# Mutating a minibinder against CutA

The target is the divalent-cation tolerance protein CutA from Hyphomonadaceae.

Target sequence: MTELLLIRVNCPTQELAYRLAEATVDGRLAACANIEGPIRTIYRWEGKLARDEEYVLWLKATEELWPDLETLIIALHPADTPAILAFPIANAPEKFAKWVKGEVSVS

Starting binder sequence: MRIYSVELTRFVSGQHMVVVDAEIEGTLVRIVVFNNLVIVAFKDENGRYVDLQRWVEGLKPDGNEEYARRIAERAAEVALELIREYR

Structure prediction before any mutation:
Amino acid sequence: MTELLLIRVNCPTQELAYRLAEATVDGRLAACANIEGPIRTIYRWEGKLARDEEYVLWLKATEELWPDLETLIIALHPADTPAILAFPIANAPEKFAKWVKGEVSVS
Amino acid sequence: MRIYSVELTRFVSGQHMVVVDAEIEGTLVRIVVFNNLVIVAFKDENGRYVDLQRWVEGLKPDGNEEYARRIAERAAEVALELIREYR
């Protein structure tokens, strides 16, 4: 559709969320980043219920650079299996879509 | 300091990332270099790499903040040398 991605990353600390935001945007892998939190996270770990406080990083990016984003985020994320999800953006205003594509690094 | 591994990754974007696993004064660290950005993570007692804040909190009772800061500064110096080497 738009070839744009909305990427959601769960971060255990606000510092990690900021570091990833700076790395991906300054590196022109994402057009912008939004950070929200704290959030409450509930999950099972080693057969037990666990509860944590986390932060959410949202990135506007493109499908083309997804491999780079995945690699960078995994390298910086402390979790063995980090929660990184990419959602295709079905529709966006043309000016916004063009801006996103223009801000990311492509040849 | 002892370096266990250096891994270079070339991105689709044409950029590159270097990941270094090393030991500095008995502390295991991971240094990630992307462009001019340097990120240092510390291996905690559970075998996970965490940021400086979490690592210092885990050094109870009352972890030595000066020690932790010194390790981070040494890791950053190593990272800057690697940036020059890998361009």

Nothing here has been measured: all structures and effects on binding are a model's predictions.

## Trial 1: F11R

The binder's F11, on strand 1, rests against target residues L29, D68, T71 and L72. What happens when arginine takes its place?

Result: Predicted affinity decreases sharply, and the starting design stays. The model cannot place the mutant with confidence. Although the target's D68 offers an opposite charge, this leucine-lined patch probably needs a hydrophobic partner.

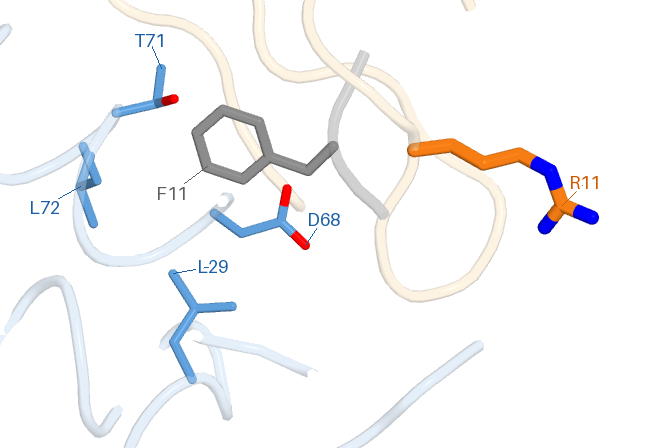
F11R beside target L29, D68, T71 and L72, with the old side chain gray, the new one orange and target residues blue. Each close-up shows one of several predicted models, with close polar atoms joined by dashes; the discussion ignores those that don't recur across predictions.

## Trial 2: I39Q+N64D

On binder strand 4, I39 touches the target's R19 and L76, while loop residue N64 has no lasting contact. How does I39Q+N64D fare?

Result: The pair is predicted to strengthen binding and becomes the best design so far. Q39 keeps the old contacts and hydrogen-bonds to target R19 and the L76 backbone; the binder's L37 also settles against those residues. The new bonds may help, but neither mutation is tested alone.

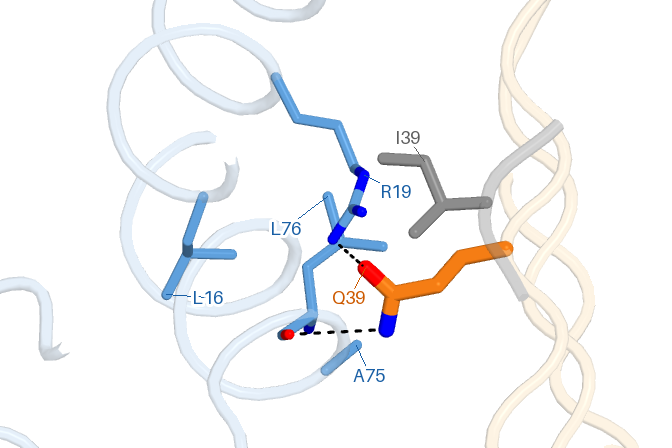
I39Q among target L16, R19, A75 and L76.

## Trial 3: V12I+F34I

Binder loop residue V12 touches target L65 and D68, and its backbone bonds to D68 and S107. F34, on binder strand 3, lies against target L29 and L72. What does isoleucine do at both positions?

Result: This design is expected to be a weaker binder and is set aside. I12 reaches target P67 but gives up the S107 bond, and I34 loses target L29. A branched side chain may cover the leucines less well than a ring, though either mutation could be responsible.

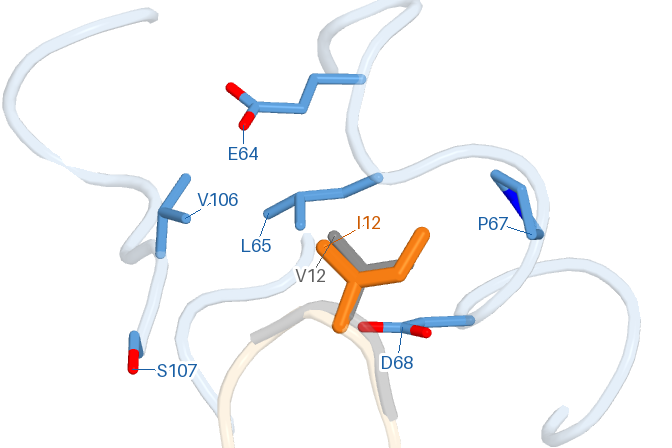
V12I near target L65, P67, D68 and S107.

## Trial 4: Y49F

Y49, on binder strand 5, only grazes the target's P78. Does removing its hydroxyl matter?

Result: Predicted affinity is essentially unchanged, so the mutation is not kept. F49 grazes the same proline, suggesting that the hydroxyl contributes little here.

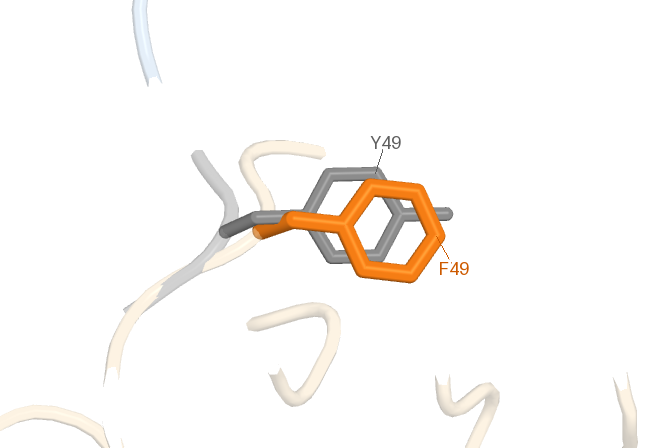
Y49F, with no target residue close enough to draw.

## Trial 5: F34L+N36D

The binder's F34 covers target L29 and L72, and its loop residue N36 brushes target D26. What follows from F34L+N36D?

Result: The mutations are predicted to impair binding and are dropped. L34 retains only target L72, and D36 has no steady partner. The binder's F11 also loses target L29, and its S13 stops bonding to target D68. A smaller side chain at 34, or an acid near target D26, could unsettle the fit.

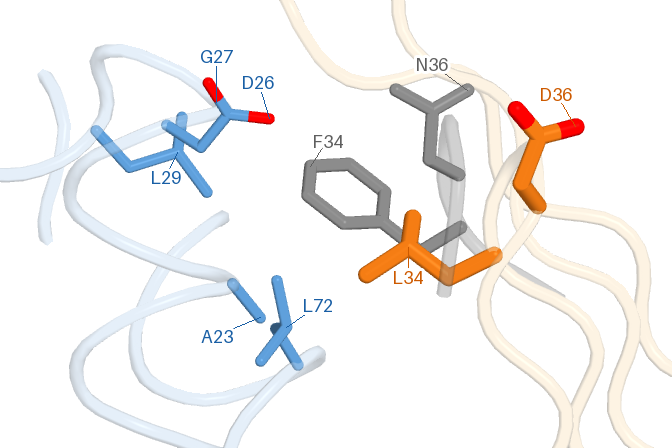
F34L+N36D with target A23, D26, G27, L29 and L72.

## Trial 6: S13L+G14H

Binder loop residue S13 hydrogen-bonds to target D68 through backbone and side chain. Next door on strand 2, G14 skims target S107. How do larger residues do here?

Result: By the model, the variant is less likely to bind, and it is discarded. L13 meets target R28, L65 and V104 through V106, but the bonds from this position to D68 disappear. The added surface may not repay their loss. H14 merely skims target V106.

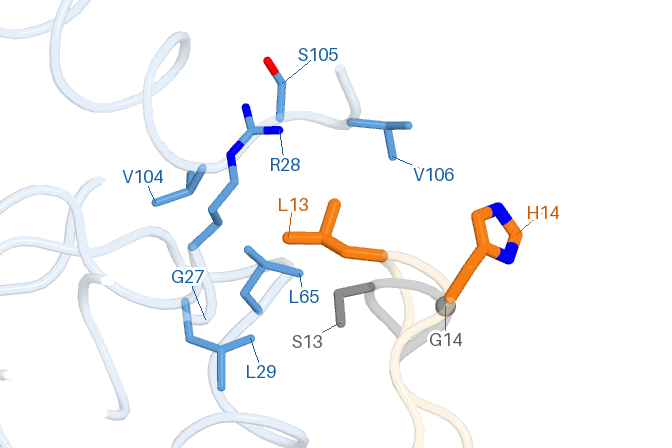
S13L+G14H beside target R28, L65, V104, S105 and V106.

## Trial 7: Q15N+Q39W

Q15, on binder strand 2, bonds to the backbone of target G27. The binder's Q39 touches and hydrogen-bonds to target R19 and L76. What if the first shrinks and the second becomes aromatic?

Result: Binding is predicted to stay about the same, and neither mutation is kept. N15 still reaches target G27, while W39 leans on target R19 and L76 without hydrogen bonds. This hints that those bonds are dispensable at position 39.

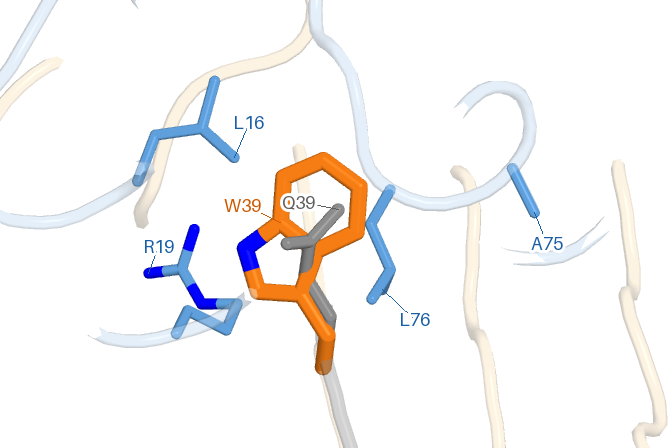
Q39W among target L16, R19, A75 and L76.

## Trial 8: V12S+L37Q

The binder's V12 sits against target L65 and D68, and its L37, on strand 4, against target R19 and L76. What comes of making both polar?

Result: A much weaker binder is expected, so both mutations are dropped. S12 hydrogen-bonds to target D68 and Q37 to target D26, but the nonpolar contacts of both positions vanish. The binder's S13 also loses its side-chain bond to D68. New hydrogen bonds seem a poor exchange for hydrophobic burial here.

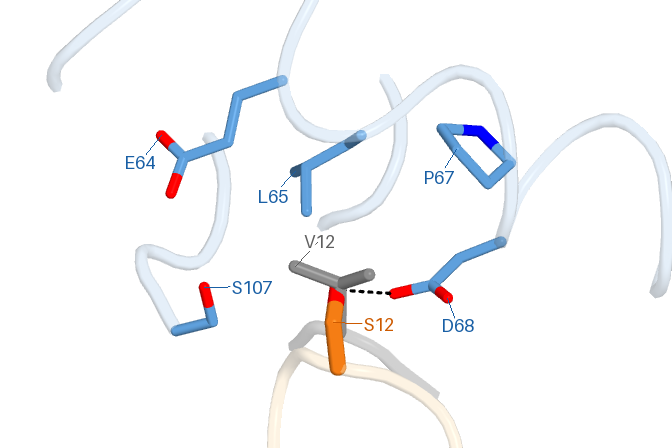
V12S near target L65, P67, D68 and S107.

## Trial 9: Y49F+D51T

On binder strand 5, Y49 grazes target P78, and D51 has no steady contact in the best design so far. What does Y49F+D51T do?

Result: Predicted affinity increases greatly, and both mutations carry forward. The binder's T51 and Q53 hydrogen-bond to target R19, and its N35 to target D26; F49 has no stable contact. Since Y49F alone is neutral in trial 4, D51T is the likely driver. Threonine may help by remaining polar while removing a negative charge near the target's E15.

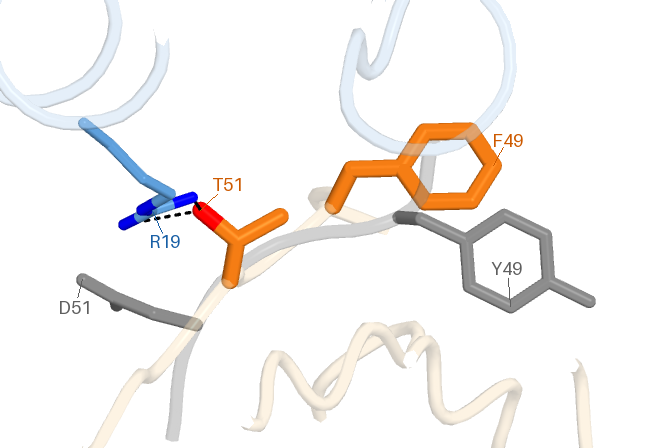
Y49F+D51T with target R19.

## Trial 10: V12A+Q39W

The binder's V12 contacts target L65 and D68, while its Q39 touches and bonds to target R19 and L76. What happens when one is trimmed and the other enlarged?

Result: The pair is predicted to weaken binding and is not kept. A12 holds only its backbone bond to target D68. W39 touches target L16 and L76 but leaves R19, and the binder's W55 loses target E22 and A23. Q39W is tolerated in trial 7, which casts suspicion on V12A, although the surrounding sequence differs.

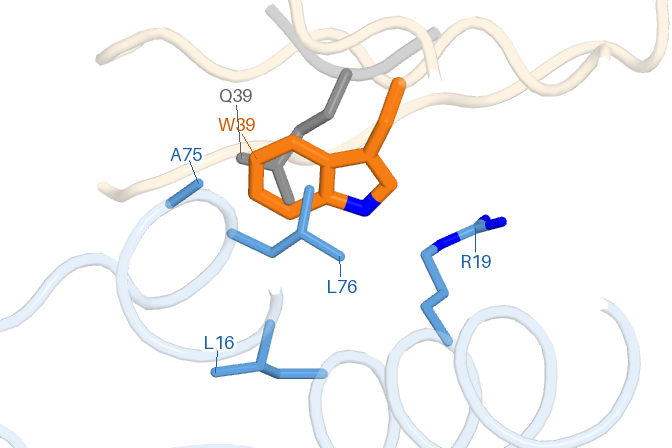
Q39W beside target L16, R19, A75 and L76.

## Trial 11: F11Y+G14H

The binder's F11 nestles among target L29, D68, T71 and L72, and its G14 lies just within reach of target S107. How does adding a hydroxyl and an imidazole play out?

Result: The model finds this variant far less likely to bind, and it is dropped. The binder shifts: Y11 has no steady contact, and H14 bonds to target D68 as the backbones of binder V12 and S13 let go. The cost of burying a hydroxyl, crowding by histidine, or both could explain the move.

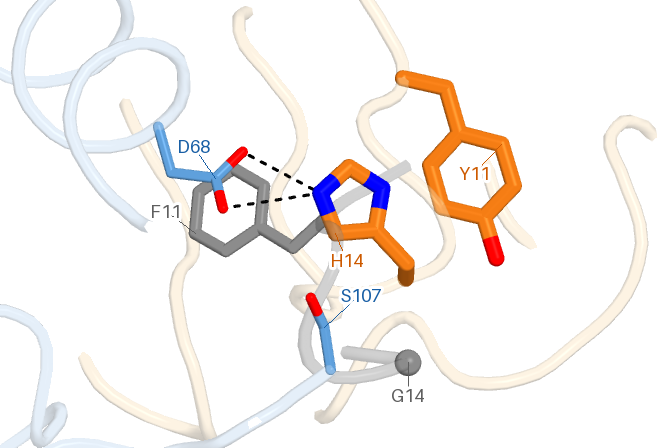
F11Y+G14H near target D68 and S107, with the old binder laid onto the new pose.

## Trial 12: S13M+Q53D

The binder's S13 hydrogen-bonds to target D68, and its Q53, on strand 5, touches and bonds to target R19. What is the effect of S13M+Q53D?

Result: Predicted affinity decreases, and the best design so far stands. D53 forms a salt bridge with target R19. M13 contacts target L65 and V104 through V106 but abandons D68, much as leucine does in trial 6. That loss may outweigh any benefit from the salt bridge.

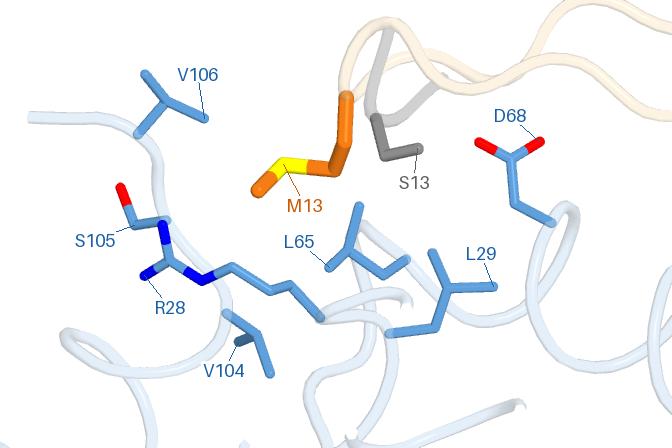
S13M with target L65, D68, V104, S105 and V106.

## Trial 13: W55F

W55, on binder strand 5, lies against the target's helical residues E22 and A23. How does a smaller aromatic ring compare?

Result: W55F is predicted to impair binding, so tryptophan stays. F55 makes only glancing contact with target E22. Phenylalanine is probably too short to span the gap to the helix.

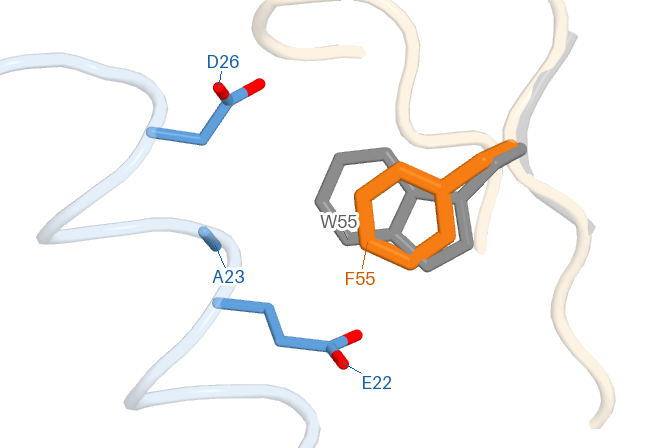
W55F beside target E22, A23 and D26.

## Trial 14: G14S+L37I

The binder's G14 skims target S107, and its L37 touches target L76. What do a serine and a differently branched hydrophobic residue change?

Result: The design is expected to be a far weaker binder and is discarded. It shifts on the target, leaving S14 and I37 in faint contact with target D68 and D26, respectively. The binder's F11 loses target L29, D68 and T71. The fit may depend on glycine's backbone freedom, leucine's shape, or both.

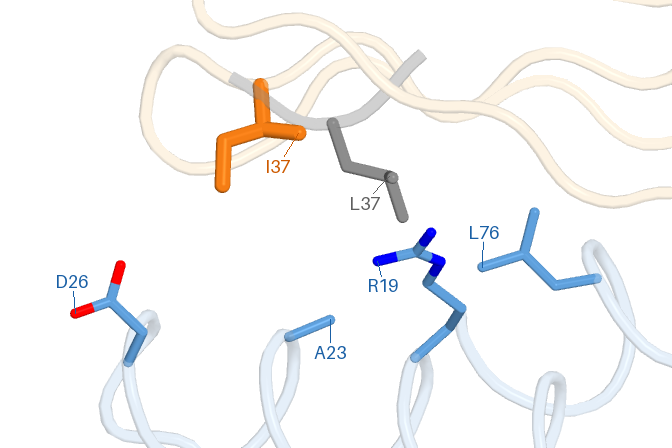
L37I among target R19, A23, D26 and L76.

## Trial 15: S13N+T51D

The binder's S13 bonds to target D68, and its T51 to target R19. What if an amide and an acid replace these hydroxyl-bearing residues?

Result: Binding is predicted to weaken, and neither mutation is kept. N13 retains the backbone bond to target D68, but its side chain bonds to the target's G27 backbone instead. D51 sits near the like-charged target E15, and binder N35 and Q53 lose the bonds gained in trial 9. Repulsion is a plausible cause, though S13N may contribute.

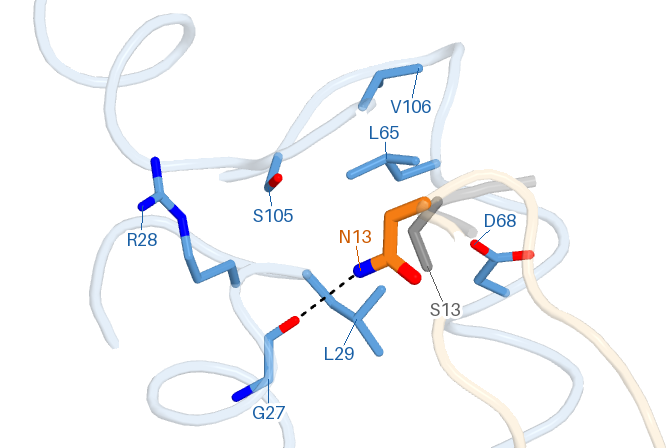
S13N near target G27, R28, L29, L65 and D68.

## Trial 16: Q39I

The binder's Q39 rests on target R19 and L76, hydrogen-bonding to the arginine and the leucine's backbone. What happens when the original isoleucine returns?

Result: Predicted affinity increases, and Q39I carries forward. I39 touches the same residues without hydrogen bonds. Elsewhere, binder R30 bonds to the target's A75 backbone, and binder L37 moves from target L76 to A23. Nonpolar contact apparently suits this position now. The gain in trial 2 may therefore come from N64D, or the preference at 39 may depend on the mutations on strand 5.

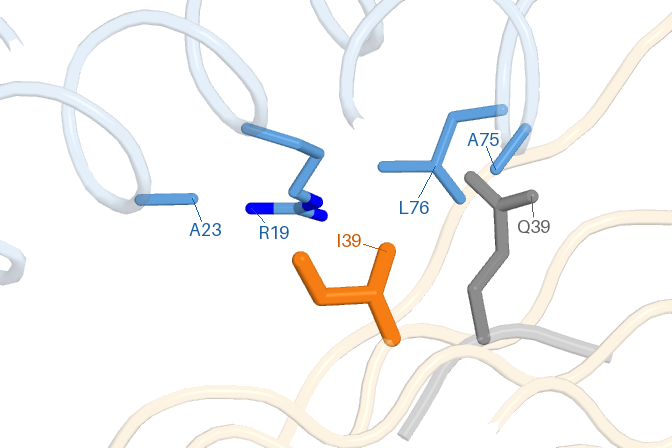
Q39I with target R19, A23, A75 and L76.

## Trial 17: Q53G

The binder's Q53 now lies along target R19 and hydrogen-bonds to target E22. What does removing its side chain do?

Result: The variant is about as likely to bind, by the model, and Q53 stays. G53 hardly reaches target R19, while binder L37 gains contact with target E22 and binder T51 with target L16. These may compensate, or the glutamine may simply add little.

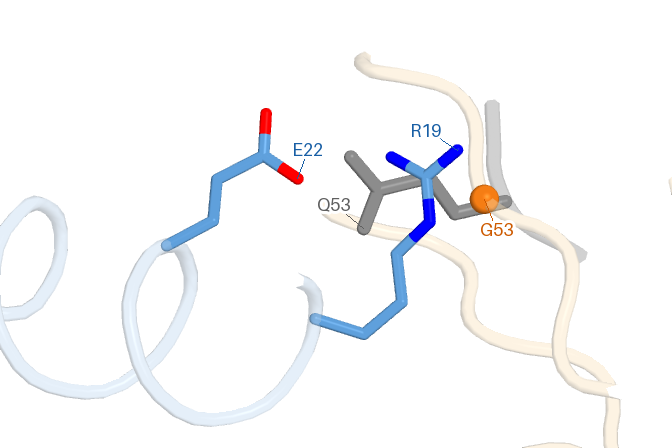
Q53G beside target R19 and E22.

## Trial 18: V32Y+F34A

On binder strand 3, V32 meets target A75 and L76, while F34 covers target G27, L29 and L72. What follows when the aromatic bulk moves from 34 to 32?

Result: The pair is predicted to impair binding severely and is dropped. No reliable arrangement of the complex emerges, so there are no new contacts to read. Alanine may leave a cavity, and tyrosine may crowd the target helix.

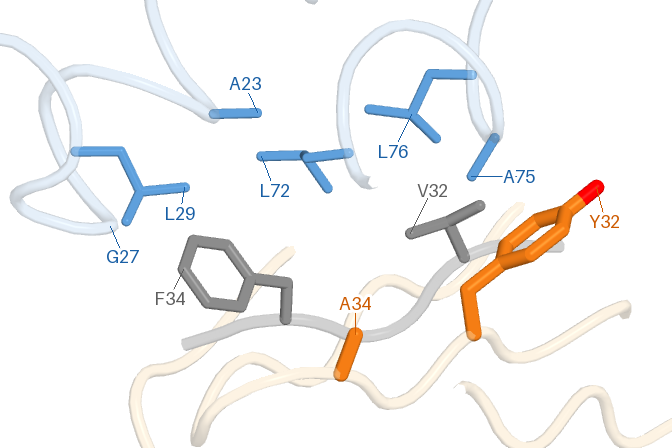
V32Y+F34A among target G27, L29, L72, A75 and L76.

## Trial 19: R2K+E7K

Neither R2 nor E7, on binder strand 1, contacts the target steadily. Does changing both to lysine matter?

Result: Predicted affinity holds about level, and the mutations are not kept. Neither lysine finds a lasting partner, which probably explains why even a charge reversal has so little effect.

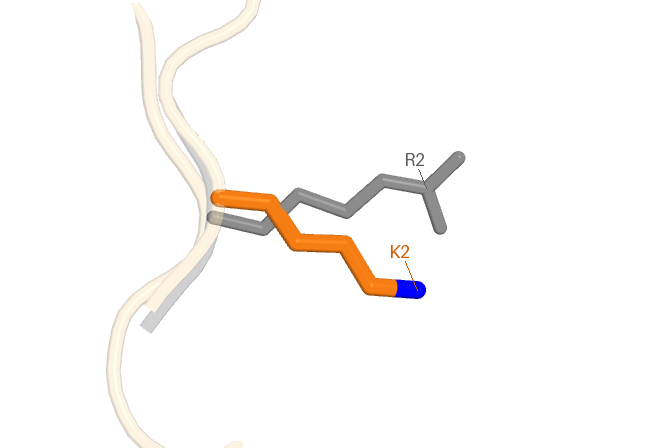
R2K, with no target residue close enough to draw.

## The final design

The best design overall comes from trial 16 and differs from the start by Y49F+D51T+N64D. It is expected to be a much stronger binder than the starting design, and its interface is modelled with confidence.

Final binder sequence: MRIYSVELTRFVSGQHMVVVDAEIEGTLVRIVVFNNLVIVAFKDENGRFVTLQRWVEGLKPDGDEEYARRIAERAAEVALELIREYR

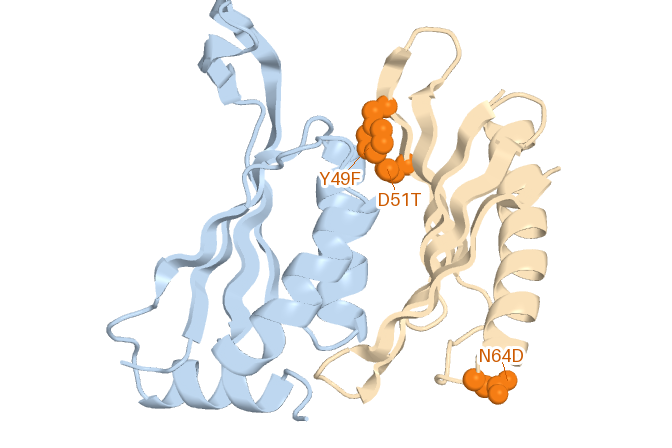
The final complex, with the target pale blue, the binder pale orange and side chains that differ from the start as orange spheres.

## What CutA wants from a binder

The predictions favor a hydrophobic binder face over the target's A23, L29, L72, A75 and L76. Binder F11 and F34 supply rings, supported by M17, V32, L37 and I39. Tryptophan is preferred to phenylalanine at binder position 55, although it has no steady contact in the final model.

Around that face, they favor well-placed polar groups. The binder's V12 and S13 hold target D68 through their backbones and the serine hydroxyl, while its Q15 and N35 bond to target G27 and D26, respectively. At binder position 51, near target E15, L16 and R19, neutral threonine is favored over aspartate. Binder positions 2, 7, 49 and 53 appear more forgiving.

The predictions argue against charge at binder position 11 and an acid at 51. They also disfavor variants that add a hydroxyl at 11, lose the ring at 34, enlarge 13 or 14, or replace V12 or L37, though that evidence comes from paired mutations. An extra hydrogen bond or salt bridge is not expected to help when it comes at the cost of the hydrophobic face or the hold on target D68.